# Editing a helical minibinder against a Desulfonatronum response regulatory domain

The target is a response regulatory domain-containing protein from Desulfonatronum, possibly represented here by a single domain. Its site spans helices, a strand and loops near the C-terminus, mixing charged and nonpolar side chains. The binder is a 65-residue design with two helices.

Target sequence: MDQTAVVLLDDADELRQVEALLAVHRLRMLHCIQVTDLERMLASSGKCLILLNLETDGVDDSLLRRMGRTHPQAPIIGISKRTYHPELEQALRSNLRAVVARPIDEDELNLCLRGVMDV

Starting binder: QRLSRRRRRILRIFRRMFDRLENAFEAVSRLARNSGDPEAARQGLRFLRRQMRRLIRIFLRAISQ

Predicted starting complex, target first:
């Protein structure tokens, strides 16, 4: 079964980069730019993984913990300019599996994808 | 032969990511000693430690494939 990747990103170059990598992994991509769209997509998605721009308005520890409760089978890979997110420490106890630093290195993102994908 | 090369590449990528986190951990540790907000620094150290543990899990899953 193909798995879906739900992607919250607003940078066109990054999105193109991510789309190409997801295609290599045969992941279907669903894309959004706002948190409200993300939550709606997750509600109607089956098994998925999430690529999440951590600098998006509304992305905080509370959201990530809520997603872990409502979608416990959906691993999250964060994308961020920062390596230091003390405010998200609690989220790393749940579904936030990794944070990939900007600029996105395709080898690093690929490692994270391989590490979170089912089979 | 091929598995060995694949595993070495995965290890190299992991080491680069892990080294970056270790460098951040060391930097935050120094900040904690000199900062006016030591709780924020401690929270940051907990974040980095958890991120390192998660990265190890990702690495172990990736290399077993």
């Amino acid at each position: 079964m193909d798995q879906t990747a739900v992607v919250l990103l607003d940078d066109a170059d990054e999105l193109r980069q991510v789309e190409a990598l997801l295609a290599v992994h045969r992941l279907r991509m669903l894309h959004c730019i706002q948190v409200t769209d993300l939550e709606r997509m997750l509600a109607s998605s089956g098994k998925c993984l999430i690529l999440l721009n951590l600098e998006t308005d509304g992305v905080d520890d509370s959201l990530l913990r809520r997603m872990g409760r409502t979608h416990p089978q959906a691993p999250i890979i964060g994308i961020s300019k920062r390596t230091y997110h003390p405010e998200l420490e609690q989220a790393l106890r749940s579904n936030l599996r990794a944070v990939v630093a900007r600029p996105i290195d395709e080898d690093e993102l690929n490692l994270c994808l391989r590490g979170v994908m089912d089979v | 032969q091929r598995l060995s090369r694949r595993r070495r590449r995965i290890l190299r990528i992991f080491r680069r990511m892990f080294d970056r986190l270790e460098n951040a951990f060391e930097a935050v540790s120094r900040l904690a000693r000199n900062s006016g907000d030591p709780e924020a620094a401690r929270q940051g150290l907990r974040f980095l430690r958890r991120q390192m543990r998660r990265l190890i899990r990702i690495f172990l899953r990736a290399i077993s494939q």

All structures and outcomes come from computer prediction, not from experiment. Each round edits the baseline, the best design so far, and is compared with it. Edits are always in the binder, and every residue mentioned from Thr83 upward belongs to the target.

## The acidic patch and the Tyr84 loop

Round 1 makes p.Arg16Tyr + p.Phe47Leu + p.Arg50Phe. Arg16 forms salt bridges with target Asp105 and Glu108, Phe47 lies along the stretch from Tyr84 to Leu92, and Arg50 pairs with Glu89. The combination is predicted to destabilize the complex severely, and no reliable pose emerges. Removing positive charges opposite acidic residues may contribute, but the edits cannot be separated.

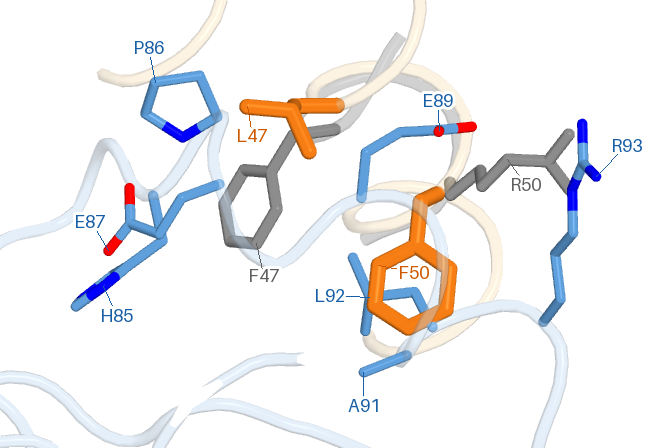
Edits p.Phe47Leu + p.Arg50Phe near target Pro86, Glu89 and Leu92, overlaid on the baseline pose, with old side chains gray, new ones orange and target residues blue. In every panel, a dashed line is a polar contact in that particular model; the description keeps to bonds found in a majority of the models.

Round 2 tests p.Arg16Gly + p.Arg20Ile + p.Leu48Lys. Both arginines pair with target Glu108, Arg16 also reaches Asp105, and Leu48 rests against Tyr84. By the model, this variant is far less likely to bind, and its placement is uncertain. Plausible causes include the missing charge partners, a helix-weakening glycine and a lysine at a nonpolar contact.

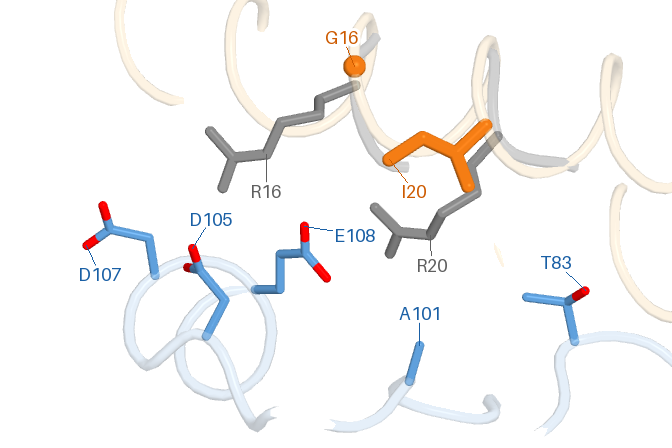
Edits p.Arg16Gly + p.Arg20Ile, overlaid on the baseline pose, near target Asp105 and Glu108.

Round 3 makes p.Phe47Ile alone, replacing the ring that touches target Tyr84, His85, Pro86, Leu88, Glu89 and Leu92. The edit is predicted to be harmless but brings no gain. Ile47 reaches only Pro86 and Glu89, while binder Gln43 and Gln51 gain hydrogen bonds to Glu89 and the Thr83 backbone, which may compensate.

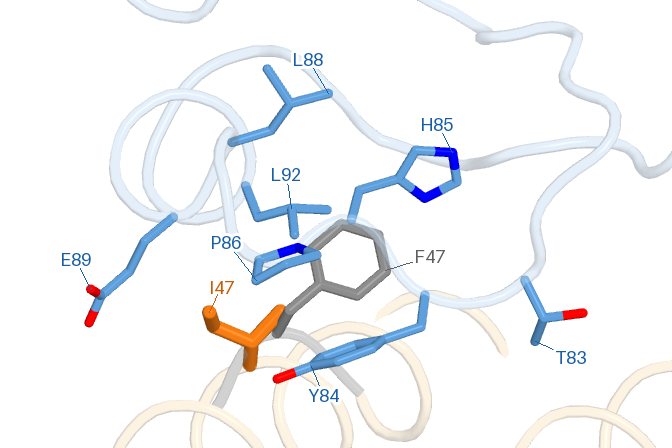
Edit p.Phe47Ile with target Tyr84, Pro86, Glu89 and Leu92.

Round 4 combines p.Arg33Ala + p.Gln43Ala + p.Arg50Val. Arg33 has no lasting target contact, Gln43 touches Pro86, and Arg50 bridges to Glu89 while lying close to the positive Arg93. Predicted stability is essentially unchanged. Ala43 only grazes the target, and Val50 keeps the Leu92 contact. Relief from repulsion by Arg93 may offset the lost salt bridge. The starting design remains the baseline.

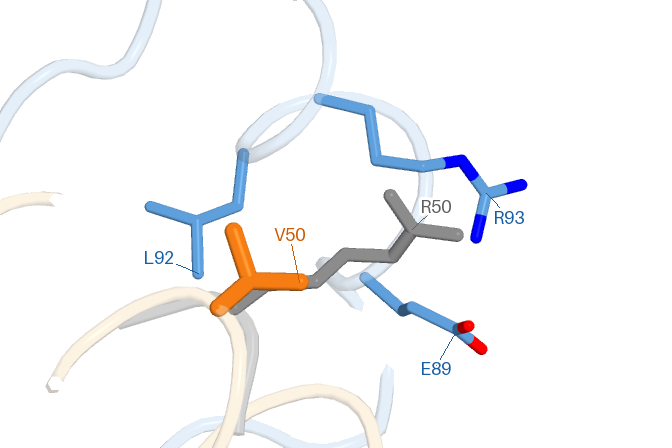
Edit p.Arg50Val with target Glu89, Leu92 and Arg93.

## The helix from Asp107 to Val116

Round 5 introduces p.Met17Leu, where methionine sits against target Glu108. Conservative as it looks, the edit is predicted to be very harmful, leaving no dependable pose. The lone contact does not explain so large an effect, though methionine's flexible, unbranched chain may fit where a branched one cannot.

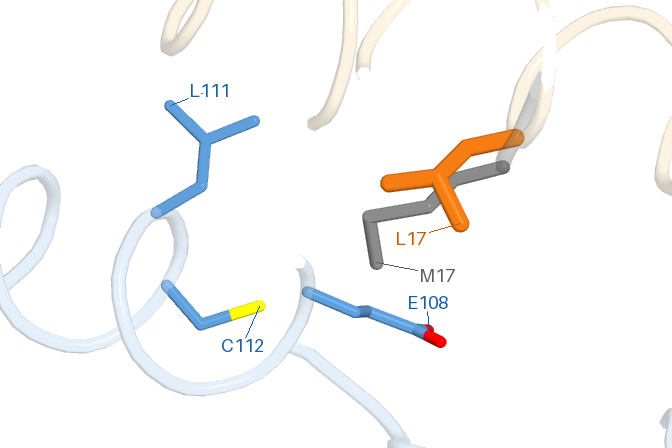
Edit p.Met17Leu with target Glu108, Leu111 and Cys112.

Round 6 applies p.Leu48Gln + p.Ile58Leu + p.Arg61Phe. Leu48 touches target Tyr84, Ile58 nestles against Leu111, Cys112, Gly115 and Val116, and Arg61 hydrogen-bonds to the backbone of Gly115 and Met117. The model makes binding much less likely. Gln48 leaves Tyr84, Leu58 retains only Cys112 and Gly115, and Phe61 touches Gly115 and Asp118 but cannot donate side-chain hydrogen bonds. Any of these losses could matter.

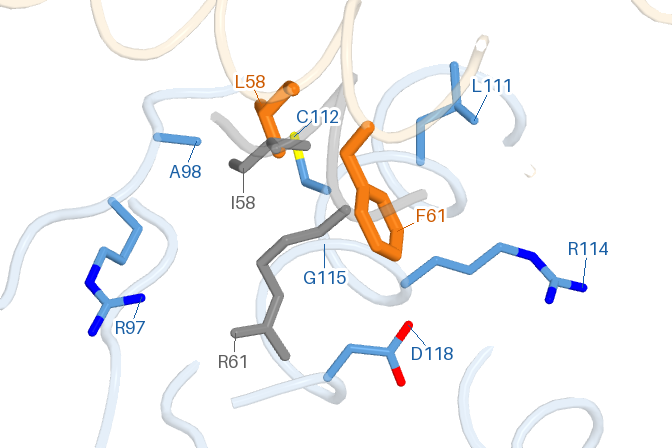
Edits p.Ile58Leu + p.Arg61Phe with target Leu111, Cys112, Gly115 and Asp118.

Round 7 makes p.Ile10Ser, at a residue that only brushes target Leu111. This edit is predicted to stabilize the complex, and the variant becomes the baseline. Ser10 hydrogen-bonds to target Arg114, and binder Ala62 now also contacts that arginine. A small polar group probably suits this charged neighbor better than an underused hydrophobic one.

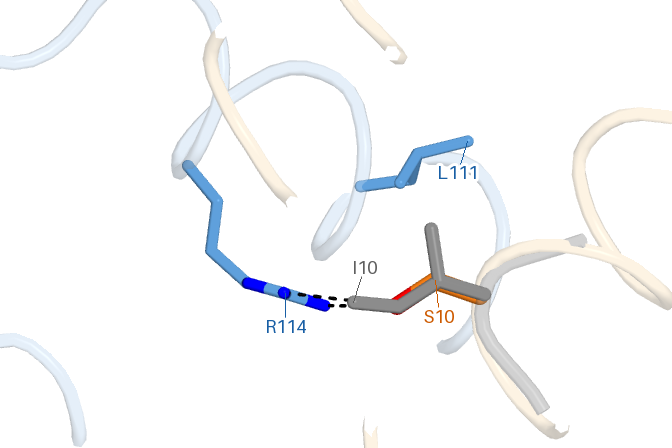
Edit p.Ile10Ser with target Leu111 and Arg114.

Round 8 tests p.Met17Phe + p.Gln43Lys + p.Gln65Val. Met17 touches target Glu108, Gln43 hydrogen-bonds to the Pro86 backbone, and Gln65 does the same with Arg114 while touching Val119. A large destabilization is predicted. Phe17 and Lys43 still touch their partners, but both hydrogen bonds disappear, as does the salt bridge from binder Arg16 to Glu108. The ring may disturb that region, although no edit is isolated.

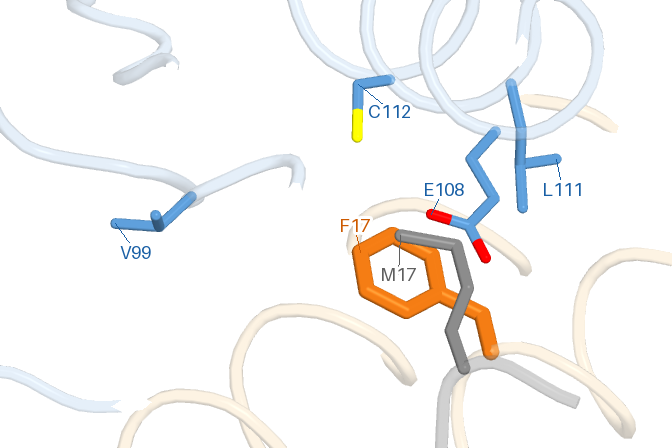
Edit p.Met17Phe with target Val99, Glu108, Leu111 and Cys112.

Round 9 introduces p.Ala62Arg. The alanine lies against target Arg114 and hydrogen-bonds to it through its own backbone. The edit is predicted to be harmful. Arg62 reaches Leu111 and Arg114, and the Ser10 hydrogen bond is lost. Repulsion between the adjacent arginines is the likely cost.

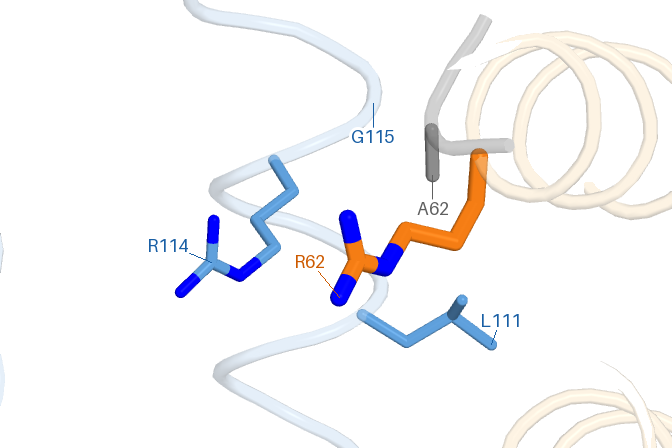
Edit p.Ala62Arg with target Leu111, Arg114 and Gly115.

## The surface around Tyr84 and Pro86

Round 10 combines p.Arg16Tyr + p.Ala41His + p.Phe47His. Arg16 pairs with target Asp105 and Glu108, Ala41 makes no consistent contact, and Phe47 covers the Tyr84 to Leu92 stretch. Binding is much less likely by the model, which finds no trustworthy arrangement. As in rounds 1 and 2, Arg16 is removed, suggesting that its charge matters, though the histidines may share the blame.

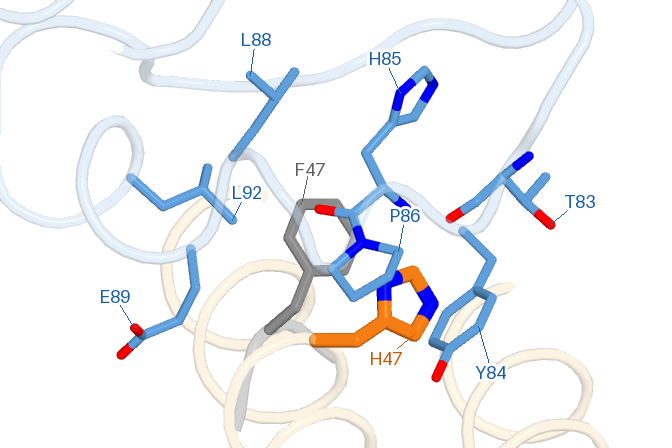
Edit p.Phe47His, overlaid on the baseline pose, near target Tyr84, His85, Pro86 and Leu92.

Round 11 makes p.Gly44Phe, where glycine lightly touches target Tyr84 and Pro86. The edit is predicted to destabilize the complex. Phe44 settles against Tyr84, but binder Val28 loses that tyrosine and Gln43 loses Pro86. The ring appears to displace existing contacts, which a new hydrogen bond from Arg54 to the Leu96 backbone does not make up for.

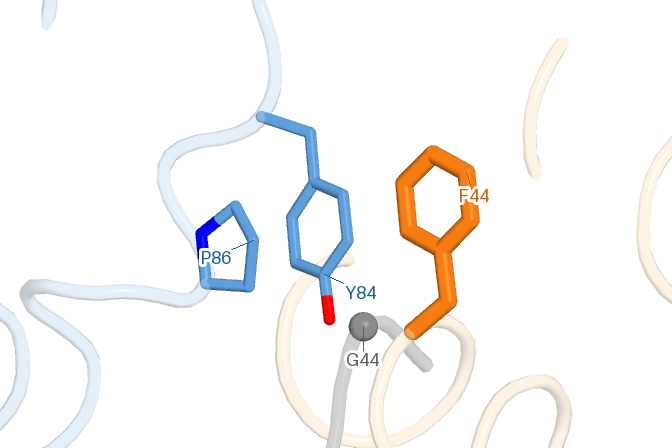
Edit p.Gly44Phe with target Tyr84 and Pro86.

## Arg114 and the neighboring nonpolar surface

Round 12 applies p.Arg6Asp + p.Val28Leu + p.Ile58Val. Arg6 sits beside the like-charged target Arg114, Val28 touches Tyr84, and Ile58 contacts Arg97, Ala98, Leu111, Cys112, Gly115 and Val116. Together the edits are predicted to be helpful, and all join Ser10 in the new baseline.

Asp6 forms a salt bridge with Arg114, Leu28 keeps Tyr84, and Val58 touches only Arg97. Binder Arg20 gains Ala101, and Ala24 and Leu48 gain Thr83, although Phe47 loses Pro86 and Leu88. Turning repulsion into attraction and letting the helices reseat are both plausible benefits, but no single edit can be credited.

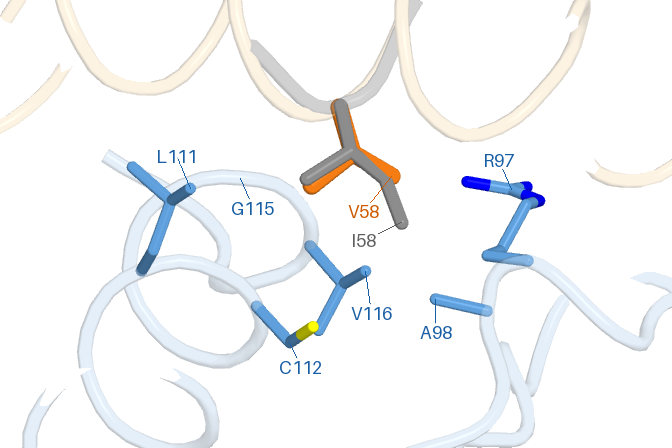
Edit p.Ile58Val with target Arg97, Ala98, Leu111 and Cys112.

Round 13 tests p.Ser10Glu + p.Met17Arg + p.Phe59Ile. Ser10 hydrogen-bonds to target Arg114, Met17 meets Glu108, and Phe59 skims Leu111. The set is predicted to destabilize the complex greatly, with no clear pose. The new charges look complementary to Arg114 and Glu108, so charge matching alone is evidently insufficient. Losing Met17 is a suspect, given round 5.

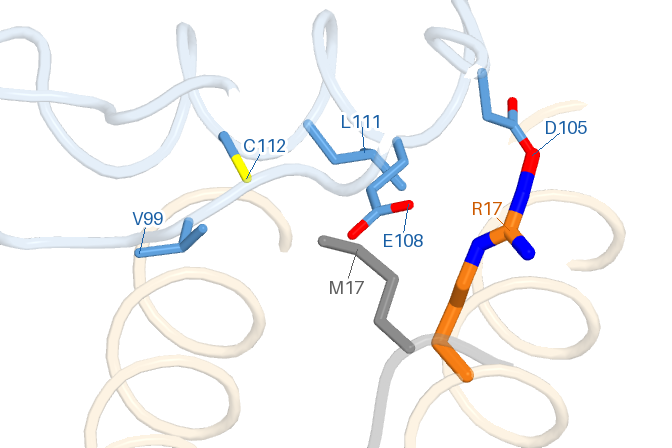
Edit p.Met17Arg with target Val99, Asp105, Glu108 and Leu111.

Round 14 makes p.Ala62Val, replacing the alanine that touches and hydrogen-bonds to target Arg114. By the model, binding is about as likely as before, so the baseline stands. Val62 contacts Leu111 and Arg114, while the Ser10 hydrogen bond disappears. That bond is also lost in round 9, which points to arginine's charge or bulk as the problem there.

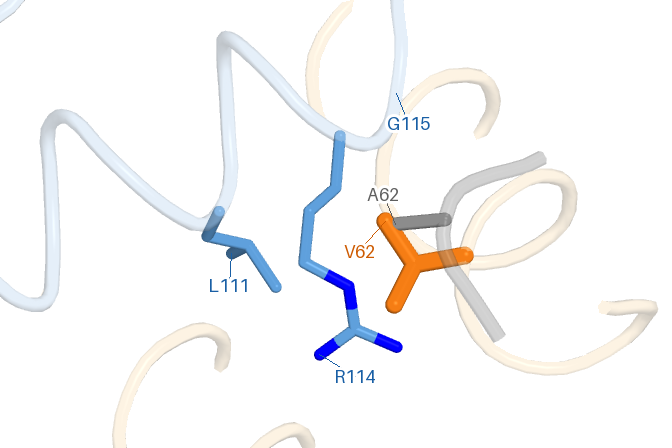
Edit p.Ala62Val with target Leu111, Arg114 and Gly115.

Round 15 combines p.Ala40Glu + p.Phe47Trp + p.Ala62Val. Ala40 is at the fringe of target Pro86, Phe47 touches Tyr84, His85 and Leu92, and Ala62 adjoins Arg114. The combination is predicted to be neutral and is not kept. Glu40 rests on Pro86, Val62 adds Leu111, and Trp47 trades Leu92 for Leu88, Glu89 and Val99. There seems to be room for a larger ring, but no net reward.

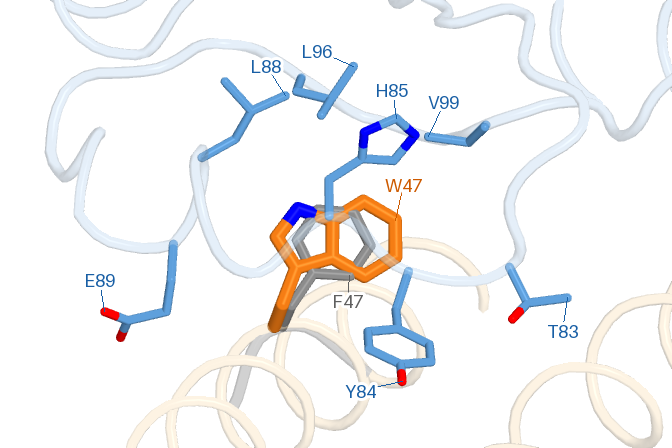
Edit p.Phe47Trp with target Tyr84, His85, Leu88, Glu89 and Val99.

Round 16 introduces p.Ser10Met + p.Leu48His + p.Val58Met. Ser10 hydrogen-bonds to target Arg114, Leu48 lies on Thr83 and Tyr84, and Val58 touches Arg97. The predicted harm is large. Met10 contacts Leu111 and Arg114 without the hydrogen bond, His48 hardly reaches Tyr84, and Met58 spreads over Ala98, Leu111, Cys112 and Gly115. Binder Arg54 and Arg61 lose their bonds to the Leu96 and Val116 backbones, so the added bulk may push the helix out of position.

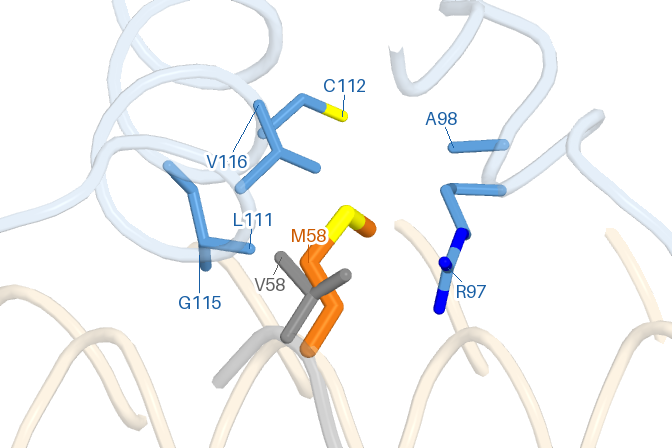
Edit p.Val58Met with target Ala98, Leu111, Cys112 and Gly115.

## The target's C-terminal segment

Round 17 tests p.Ser10Asp + p.Arg61Lys + p.Ile63Leu. Ser10 hydrogen-bonds to target Arg114, Arg61 bonds to the backbone from Gly115 to Met117, and Ile63 only glances off Arg114. The edits are predicted to be harmless, without benefit, and the baseline stays. Asp10 takes over the Arg114 salt bridge from Asp6, Lys61 keeps the Met117 bond and pairs with Asp118, and Leu63 remains peripheral. These exchanges plausibly cancel out.

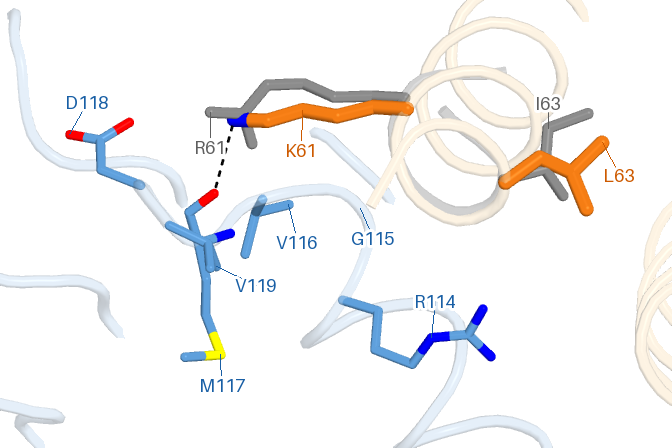
Edits p.Arg61Lys + p.Ile63Leu with target Arg114, Gly115, Met117 and Asp118.

Round 18 applies p.Leu21Ile + p.Phe59Trp + p.Arg61Glu. Leu21 and Phe59 make only faint contact with target Thr83 and Leu111, respectively, while Arg61 holds the Gly115 to Met117 backbone. This variant is far less likely to bind, by the model, and cannot be placed with confidence. Glutamate cannot donate to backbone carbonyls and may repel Asp118, though the other edits could also disturb the binder's own packing.

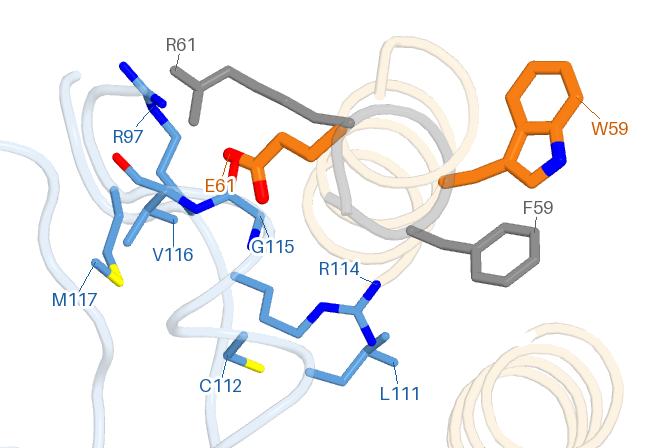
Edits p.Arg61Glu + p.Phe59Trp, overlaid on the baseline pose, near target Leu111, Gly115 and Met117.

## The overall interface

The best design is the round 12 variant, carrying p.Arg6Asp + p.Ile10Ser + p.Val28Leu + p.Ile58Val. It is predicted to form a more stable complex than the starting design, with a confidently modelled interface.

Final binder: QRLSRDRRRSLRIFRRMFDRLENAFEALSRLARNSGDPEAARQGLRFLRRQMRRLIRVFLRAISQ

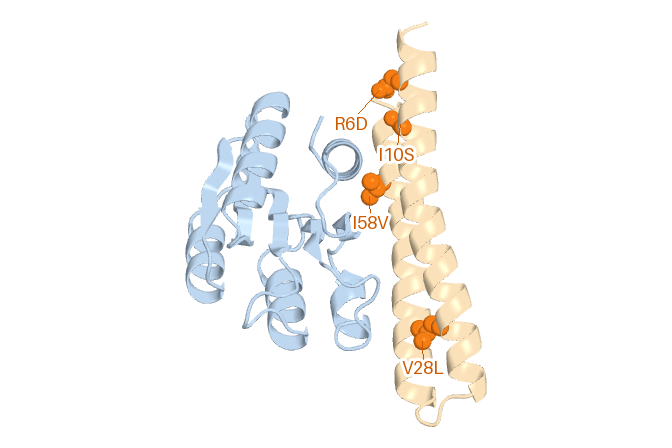
The whole final complex, with the target pale blue, the binder pale orange and side chains that differ from the start as orange spheres.

The predictions favor a binder that matches charge locally. Arg9, Arg16 and Arg20 face target Asp105, Asp107 and Glu108, whereas target Arg114 prefers small polar or acidic partners, here Asp6 and Ser10. Position 62 accepts alanine or valine, but arginine is disfavored. Arg54 bonds to the target backbone between Leu92 and Leu96, and position 61 appears to need a positive hydrogen-bond donor, arginine or lysine, for the C-terminal backbone.

Among the nonpolar contacts, the predictions favor retaining Met17 against Glu108, with Ile13 nearby on Leu111. They also favor leucines at 28 and 48 against Tyr84, no bulky ring at 44, and valine or isoleucine at 58. Position 47 tolerates hydrophobic residues of different sizes, and the Arg50 salt bridge appears dispensable. Replacing Met17 is best avoided, as are removing Arg16, putting polar residues at 48 and lengthening residue 58, although those three warnings rest only on combined edits.